Scientist: The target is an AsnC family transcriptional regulator from Hyphomicrobiaceae: MLNLYLFIELLGAANPTAVLNEIKALDVESCDIRNVVQLADDKLVAHVDCENGAAATRVVVEDITGVEGVVQTNIIAVVEPTKD

The starting antibody Fv, numbered sequentially along each chain, is: VH: EVQLLESGGGLVQPGGSLRLSCAASGFTLSDYTMSWVRQAPGKGLEWVSSIYGPQDVSYYADSVKGRFTISRDNSKNTLYLQMNSLRAEDTAVYYCARHSEPGLSPQIAIDVWGQGTTVTVSS VL: QAVLTQPASLSASPGASASLTCTLRSGFNVVYYYIYWYQQKPGSPPQYLLRYYTDSHKQQGSGVPSRFSGSKDASANAGILLISGLQSEDEADYYCMIFDTKSYVFGGGTKLTVL

The predicted pose of the binder on its target:
Amino acid sequence: MLNLYLFIELLGAANPTAVLNEIKALDVESCDIRNVVQLADDKLVAHVDCENGAAATRVVVEDITGVEGVVQTNIIAVVEPTKD
Amino acid sequence: EVQLLESGGGLVQPGGSLRLSCAASGFTLSDYTMSWVRQAPGKGLEWVSSIYGPQDVSYYADSVKGRFTISRDNSKNTLYLQMNSLRAEDTAVYYCARHSEPGLSPQIAIDVWGQGTTVTVSS
Amino acid sequence: QAVLTQPASLSASPGASASLTCTLRSGFNVVYYYIYWYQQKPGSPPQYLLRYYTDSHKQQGSGVPSRFSGSKDASANAGILLISGLQSEDEADYYCMIFDTKSYVFGGGTKLTVL
């Protein structure tokens, strides 16, 4: 599992709650959108768990970037799960 | 200084194959999204293929899907385009291009271009 | 599938302004896309000029003069490249581009002549 934190910039006129809910509702193969939080009026952070790096690439390129109102998506952290 | 240098173009018959190379210098190629863009004689620009990130996730224009394969060799810092089942409409100058920032976002500009290599598909 | 349409040619005088349009196909809304602009001179590869989403989300290419600027006309569903203070070296082909789903789409290009 590969944990991603995505910084998502929105159109100023977009409804951030509506965009947040649309991202949360994405049904993405090989990834789980764990949480989406509003950081500012036009900024979201998403926590996404993916099977591998290829799945992470696809969810950014194919799904999240395409949500209406999303201006830009950047990966700001990649975290490996803690081992025992 | 960031540079891209394409090679491997030439004259080939329809149905033939050709492999284009793009030697990168001044940056680590595997850190960036890379693209091939072509331009037929007297025509506009057409996106061909992109390869994303260190995971090498690849996308293709419908016109080339199943016939062309984008790849890279990190030990040689070189991008490739394998072109199979070539058609007359594949005749073009092929540009190797880099996206402006490392990372995965497709919203990053294609900003560094090579000089291009010419592919001619003719009987 | 997204399609970008540009006029084939445009002429303007030195020192004047040129407004180059890039119209997005009906069914797609220009408001939701970065519009990228490229300049290409004969015998040379394209050069990145700028991208524009909004006044708050835009980027000028490295070394590109500020007399090049981007905007949008939402009522026409078009991106716009404005070139002010036209110089003879601005004579070139200009392409717009977008990213749509997993594909990049170029417009057909506009040949700008500076007379």

Every structure here, and every gain, loss or lack of change, is a computational estimate rather than a measurement.

What does Y to R at VL position 34 do?

Colleague: Predicted binding is far weaker than for the start. VL Y34 rests against target V71, and a charged arginine probably suits that nonpolar patch poorly, though the variant cannot be placed reliably on the target.

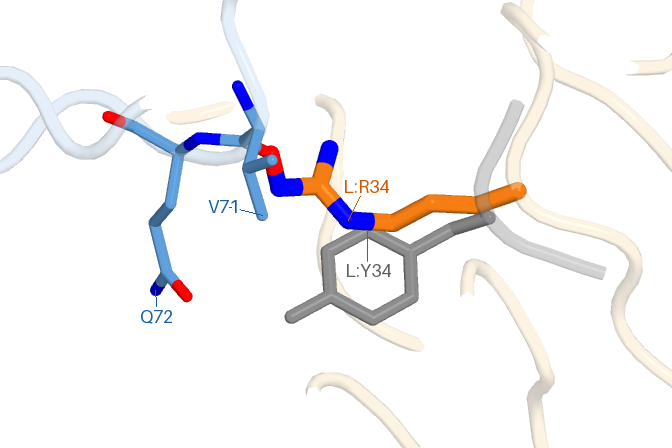
Y to R at VL position 34 near target V71 and Q72, with the old side chain gray, the new one orange and target residues blue. Only one of the repeated predictions is pictured each time, with dashes for its possible hydrogen bonds; the text counts only contacts that most of the models share.

Scientist: And Y to E at VL position 34, with H to E at VL position 57?

Colleague: The pair is predicted to be very damaging. Both original residues touch target V71, and VL H57 hydrogen-bonds to target E9. Glutamate might repel E9 and cover V71 poorly, but the new geometry is uncertain and neither edit is isolated.

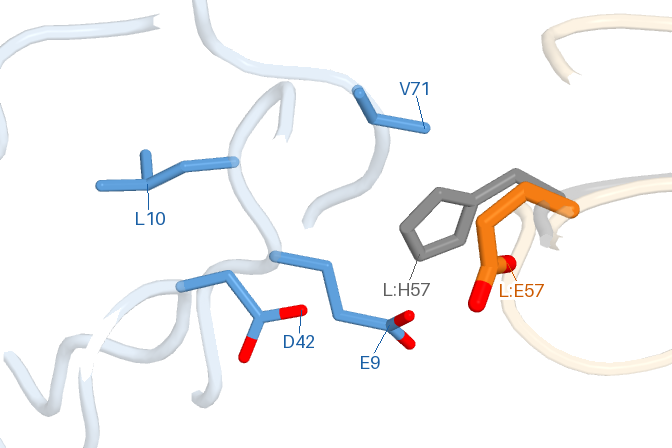
H to E at VL position 57, overlaid on the earlier pose, with target E9, L10, D42 and V71.

Scientist: What about H to K at VL position 57 alone?

Colleague: That is predicted to weaken binding. Lysine could in principle pair with target E9, but no dependable structure emerges. Histidine's compact ring may matter more here than charge.

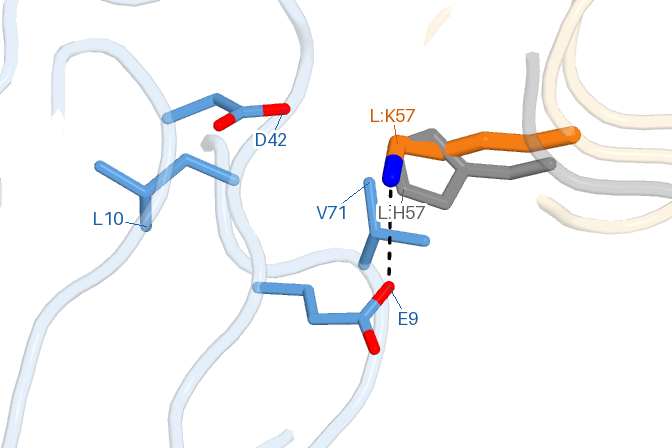
H to K at VL position 57, with target E9, L10, D42 and V71.

Scientist: How does L to R at VH position 104 fare?

Colleague: Predicted binding is much weaker. VH L104, in CDR-H3, lies against target T57 and I75. Arginine's contacts are unresolved, but burying a charge there is probably costly.

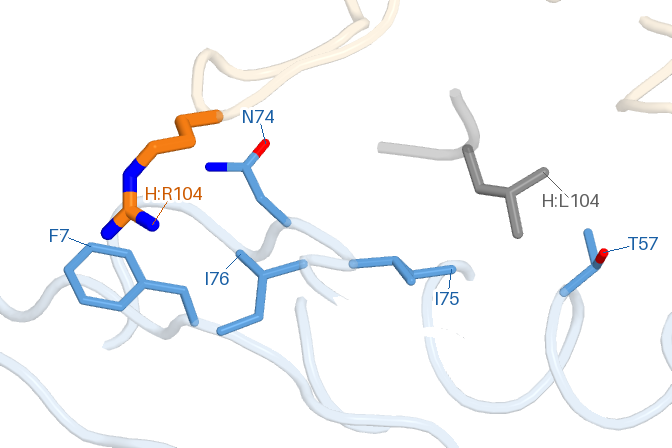
L to R at VH position 104, overlaid on the earlier pose, near target T57, N74 and I75.

Scientist: Take Y to T at VH position 52, with F to V at VL position 99.

Colleague: Together they are predicted to weaken binding sharply. VH Y52 covers T57 and V61 on a target helix, and VL F99 grazes V61. Shrinking both rings may leave that surface uncovered, though the variant has no trustworthy model.

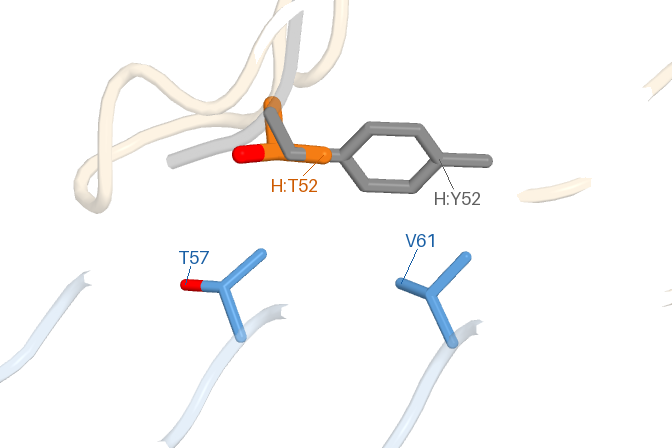
Y to T at VH position 52, overlaid on the earlier pose, with target T57 and V61.

Scientist: What of P to L at VH position 106, with K to N at VL position 102?

Colleague: This variant is predicted to be highly damaging. VH P106 sits against target V61 and T65, and VL K102 against target E62. The new arrangement is unclear, and the two effects cannot be separated.

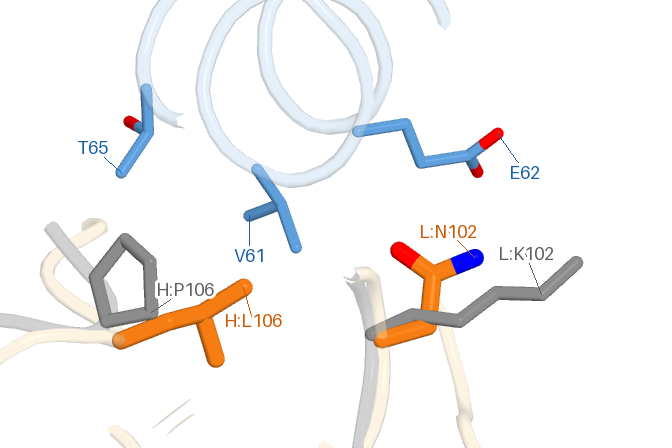
P to L at VH position 106 and K to N at VL position 102, overlaid on the earlier pose, with target V61, E62 and T65.

Scientist: And Y to F at VL position 32, with Y to V at VL position 34?

Colleague: Predicted binding is far weaker, so the start remains the running best. VL Y32 meets target L11, E68 and G69. Phenylalanine preserves that ring, whereas valine at VL 34 may fall short of target V71. With two edits and no reliable placement, that is only an inference.

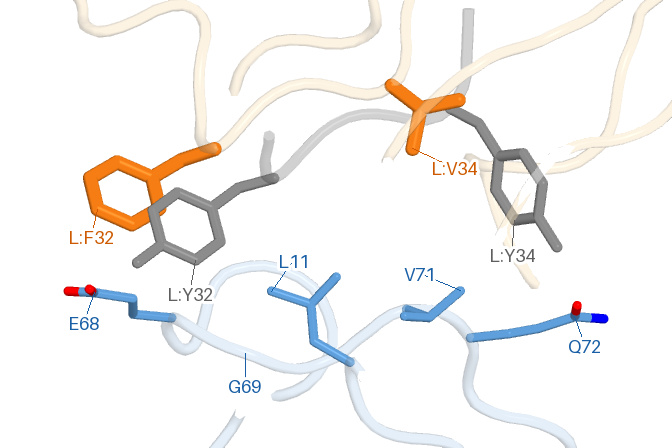
Y to F at VL position 32 and Y to V at VL position 34, near target L11, E68, G69 and V71.

Scientist: What about P to L at VH position 54, with T to R at VL position 101?

Colleague: The pair is predicted to be advantageous, and this variant becomes the running best. VH L54 reaches target G53, where proline had no steady contact. VL T101 brushed target V61 and E62, and arginine brushes only V61. Meanwhile, hydrogen bonds from VH Q55 to target T57 and VL H57 to target E9 disappear, as does VH Q107's contact with target T65. The contacts do not clearly explain the gain, and neither edit can take sole credit.

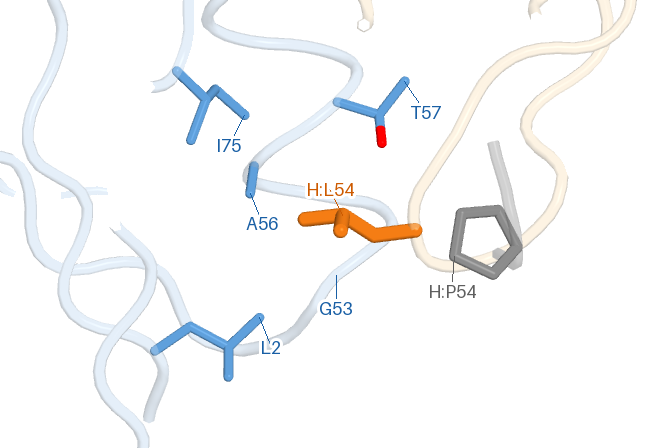
P to L at VH position 54, near target G53, T57 and I75.

Scientist: On that background, what does Y to I at VL position 34 do?

Colleague: It is predicted to weaken binding greatly. Isoleucine hardly reaches target V71, VL H57 loses that residue, and VH L54 leaves target G53. Hydrophobicity alone seems insufficient, and every replacement tried at VL 34 is consistent with a need for tyrosine's broad ring.

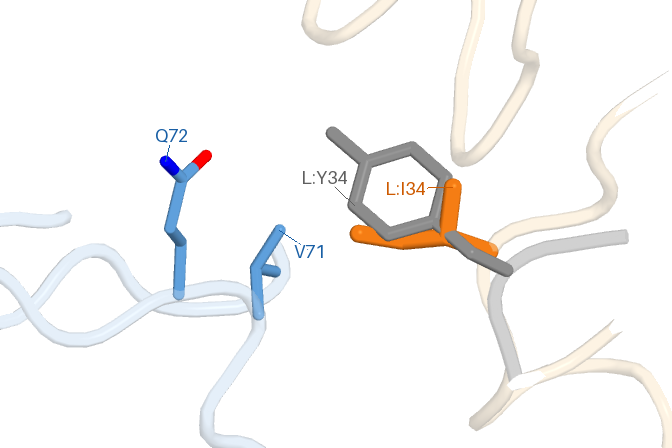
Y to I at VL position 34, with target V71 and Q72.

Scientist: And P to G at VH position 106?

Colleague: Predicted binding is weaker. Proline's fit against target V61 and T65 gives way to glancing contact with T65 and T73. New contacts elsewhere, including a hydrogen bond from VH S105 to target Q72, apparently cannot compensate. Glycine may also loosen the loop.

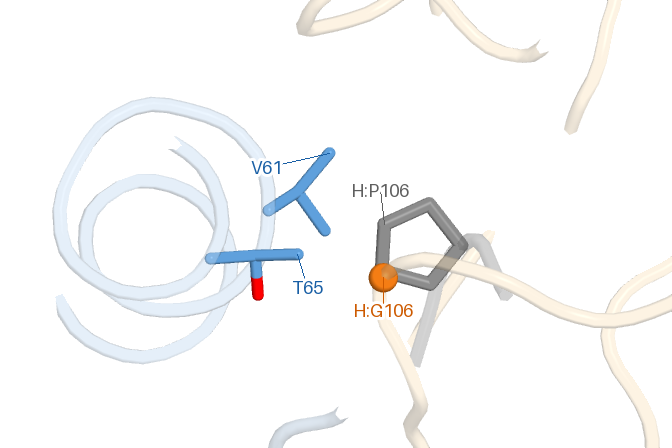
P to G at VH position 106, with target V61 and T65.

Scientist: How about Y to H at VH position 59?

Colleague: That is predicted to be very damaging. Histidine keeps tyrosine's hydrogen bond to target E62 but loses target V61. This nonpolar contact seems important, even though VL F99 now settles against V61 and the VH L54 backbone bonds to target T57.

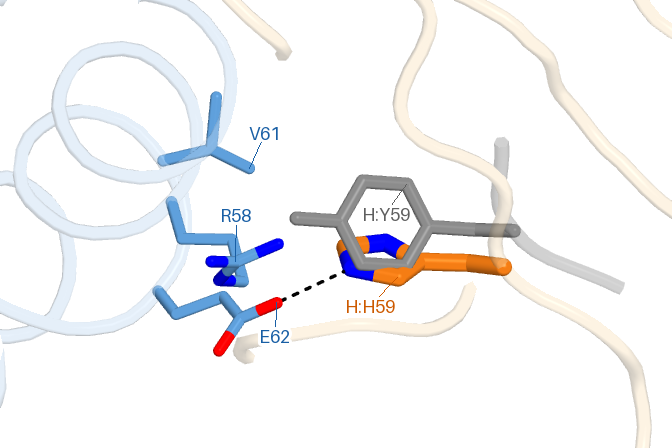
Y to H at VH position 59, with target R58, V61 and E62.

Scientist: What does V to G at VL position 31 do?

Colleague: It is predicted to be tolerated, with binding about unchanged. Either residue only skims target L11, so there is probably little to lose. The running best keeps valine.

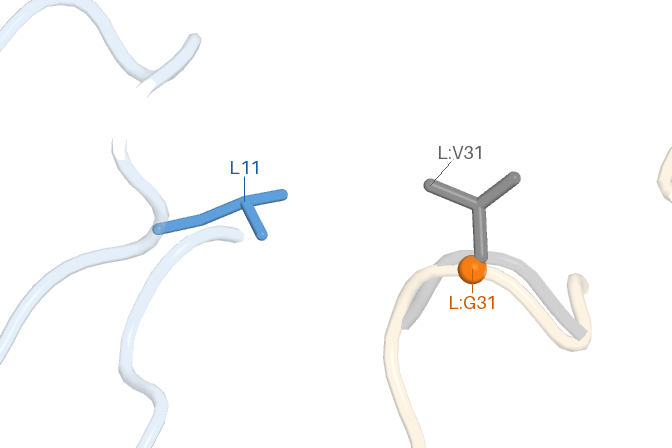
V to G at VL position 31, with target L11.

Scientist: And K to P at VL position 102?

Colleague: Predicted binding is stronger, and the edit joins the running best. Lysine lay against target E62, while proline merely grazes target V61. Elsewhere, VH Q55 gains hydrogen bonds to the target backbone at G53 and A54, and VL F99 takes over target T65 from VH P106. The benefit may be indirect, through the shape of CDR-L3.

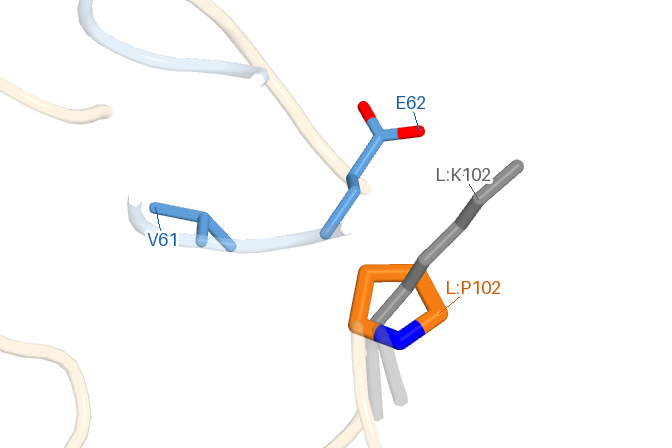
K to P at VL position 102, with target V61 and E62.

Scientist: What about Y to E at VL position 32?

Colleague: It is predicted to weaken binding severely. A ring resting on target L11 and E68 becomes a negative charge close to E68, so lost packing and repulsion probably both contribute.

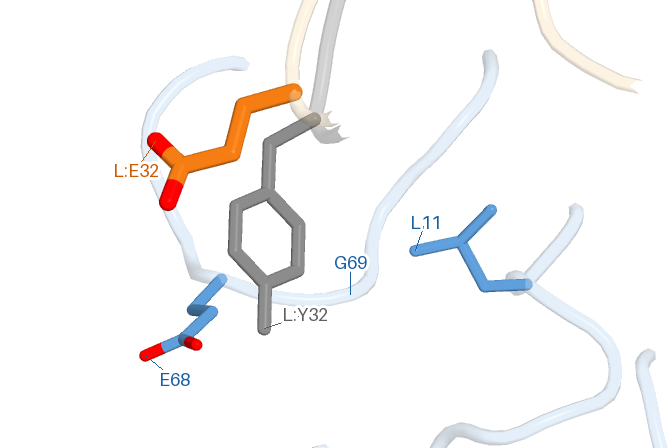
Y to E at VL position 32, with target L11, E68 and G69.

Scientist: How does Y to M at VH position 59 fare?

Colleague: Predicted binding is weaker. Methionine still touches target V61 and E62 but lacks the hydrogen bond to E62, and added packing by VH P106 and VL P102 does not make up the difference. Histidine's larger drop, on an earlier background, hints that covering V61 matters more. Tyrosine does both jobs.

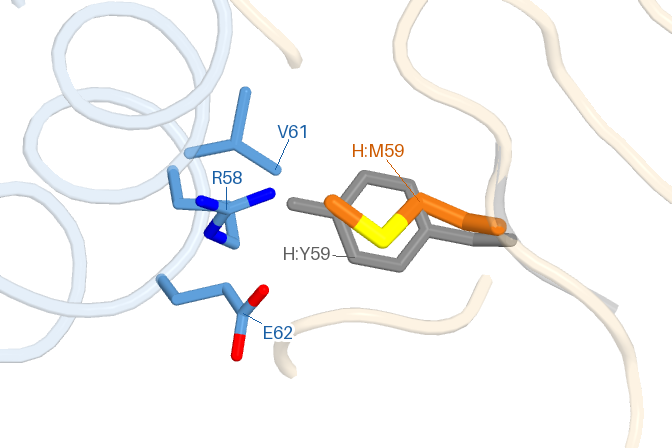
Y to M at VH position 59, with target R58, V61 and E62.

Scientist: And F to E at VL position 99?

Colleague: This is predicted to be highly damaging. In the running best, VL F99 leans on target T65. The variant's placement is uncertain, but a carboxylate probably pays heavily for shedding water where a nonpolar ring sat.

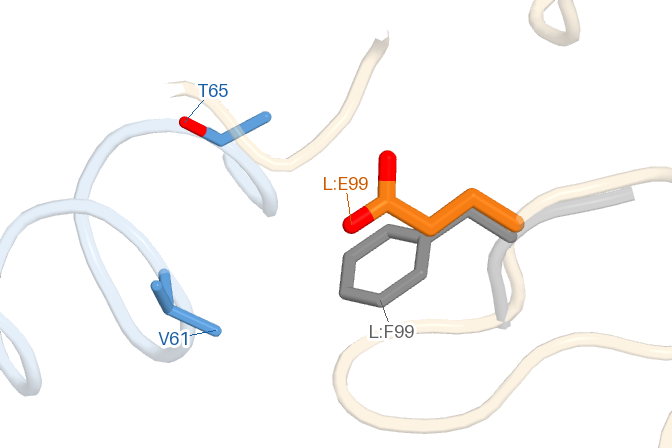
F to E at VL position 99, with target V61 and T65.

Scientist: What does Q to F at VH position 55 do?

Colleague: It is predicted to strengthen binding and is carried into the running best. Glutamine's hydrogen bonds to the target backbone at G53 and A54 give way to a ring against target L2, G53, A56 and V78, a nonpolar patch that plausibly rewards burial. VH L54 also shifts from target G53 to I75, while VH Q107 hydrogen-bonds to the target T73 backbone and framework residue VL R51 to target Q72.

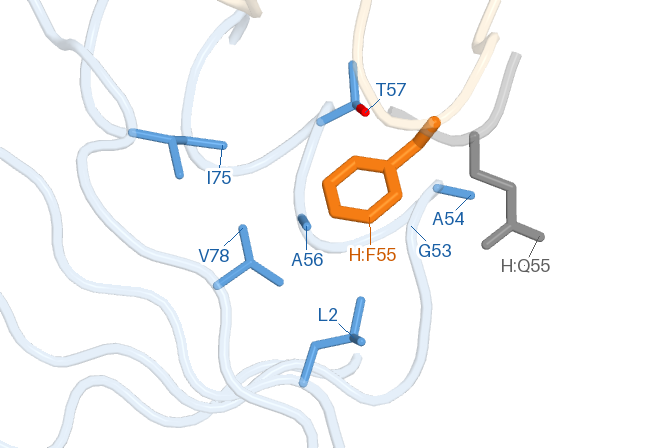
Q to F at VH position 55, near target L2, G53, A56 and V78.

Scientist: And Q to Y at VH position 107?

Colleague: Predicted binding is much weaker. Tyrosine keeps contact with target V71 and Q72 and adds T65, but loses the hydrogen bond to the T73 backbone. VH L54, F55 and L104 also lose target I75, V78 and T57 respectively, suggesting that the bulkier ring disturbs the wider fit.

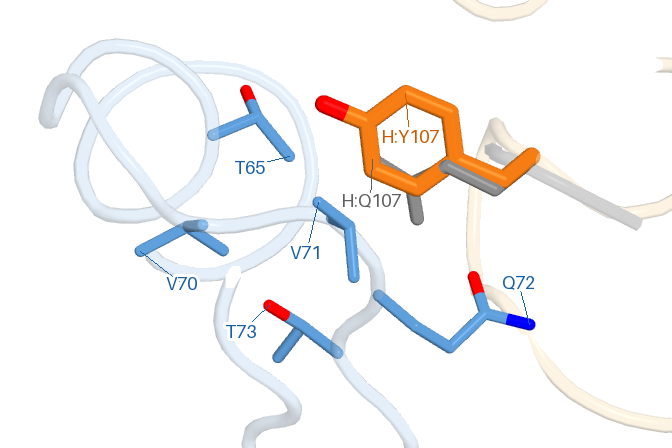
Q to Y at VH position 107, near target T65, V71, Q72 and T73.

Scientist: Which variant ranks highest overall?

Colleague: The one combining P to L at VH position 54, Q to F at VH position 55, T to R at VL position 101 and K to P at VL position 102. Its predicted binding is far stronger than the start's, and its interface is modelled with confidence.

Its sequence is: VH: EVQLLESGGGLVQPGGSLRLSCAASGFTLSDYTMSWVRQAPGKGLEWVSSIYGLFDVSYYADSVKGRFTISRDNSKNTLYLQMNSLRAEDTAVYYCARHSEPGLSPQIAIDVWGQGTTVTVSS VL: QAVLTQPASLSASPGASASLTCTLRSGFNVVYYYIYWYQQKPGSPPQYLLRYYTDSHKQQGSGVPSRFSGSKDASANAGILLISGLQSEDEADYYCMIFDRPSYVFGGGTKLTVL

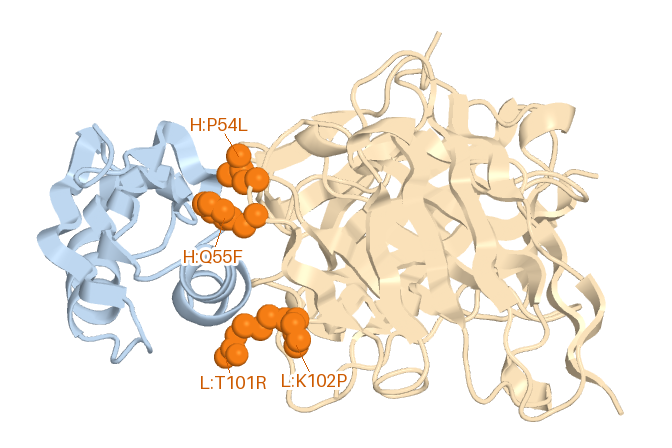
The whole final complex, with the target pale blue, the binder pale orange and side chains that differ from the start as orange spheres.

Scientist: So what does this target want from a binder?

Colleague: The predictions favor aromatic and nonpolar cover for the target's helical face at T57, V61 and T65, supplied by VH Y52, Y59, L104 and P106 and by VL F99. VH F55 extends that cover to target L2 and V78. Around target L11 and V71, they favor the rings of VL Y32, Y34 and H57, alongside the unvaried VL Y53.

They also favor hydrogen bonds from VH Y59 to target E62 and from VH Q107 to the target T73 backbone, plus proline at VL 102. VH L54 and VL R101 are supported only as a pair, while VL 31 tolerates glycine.

They argue against putting charges on the nonpolar contacts, placing acids beside target E68 and possibly E9, shrinking the contacting rings, or using glycine at VH 106 or a bulky tyrosine at VH 107.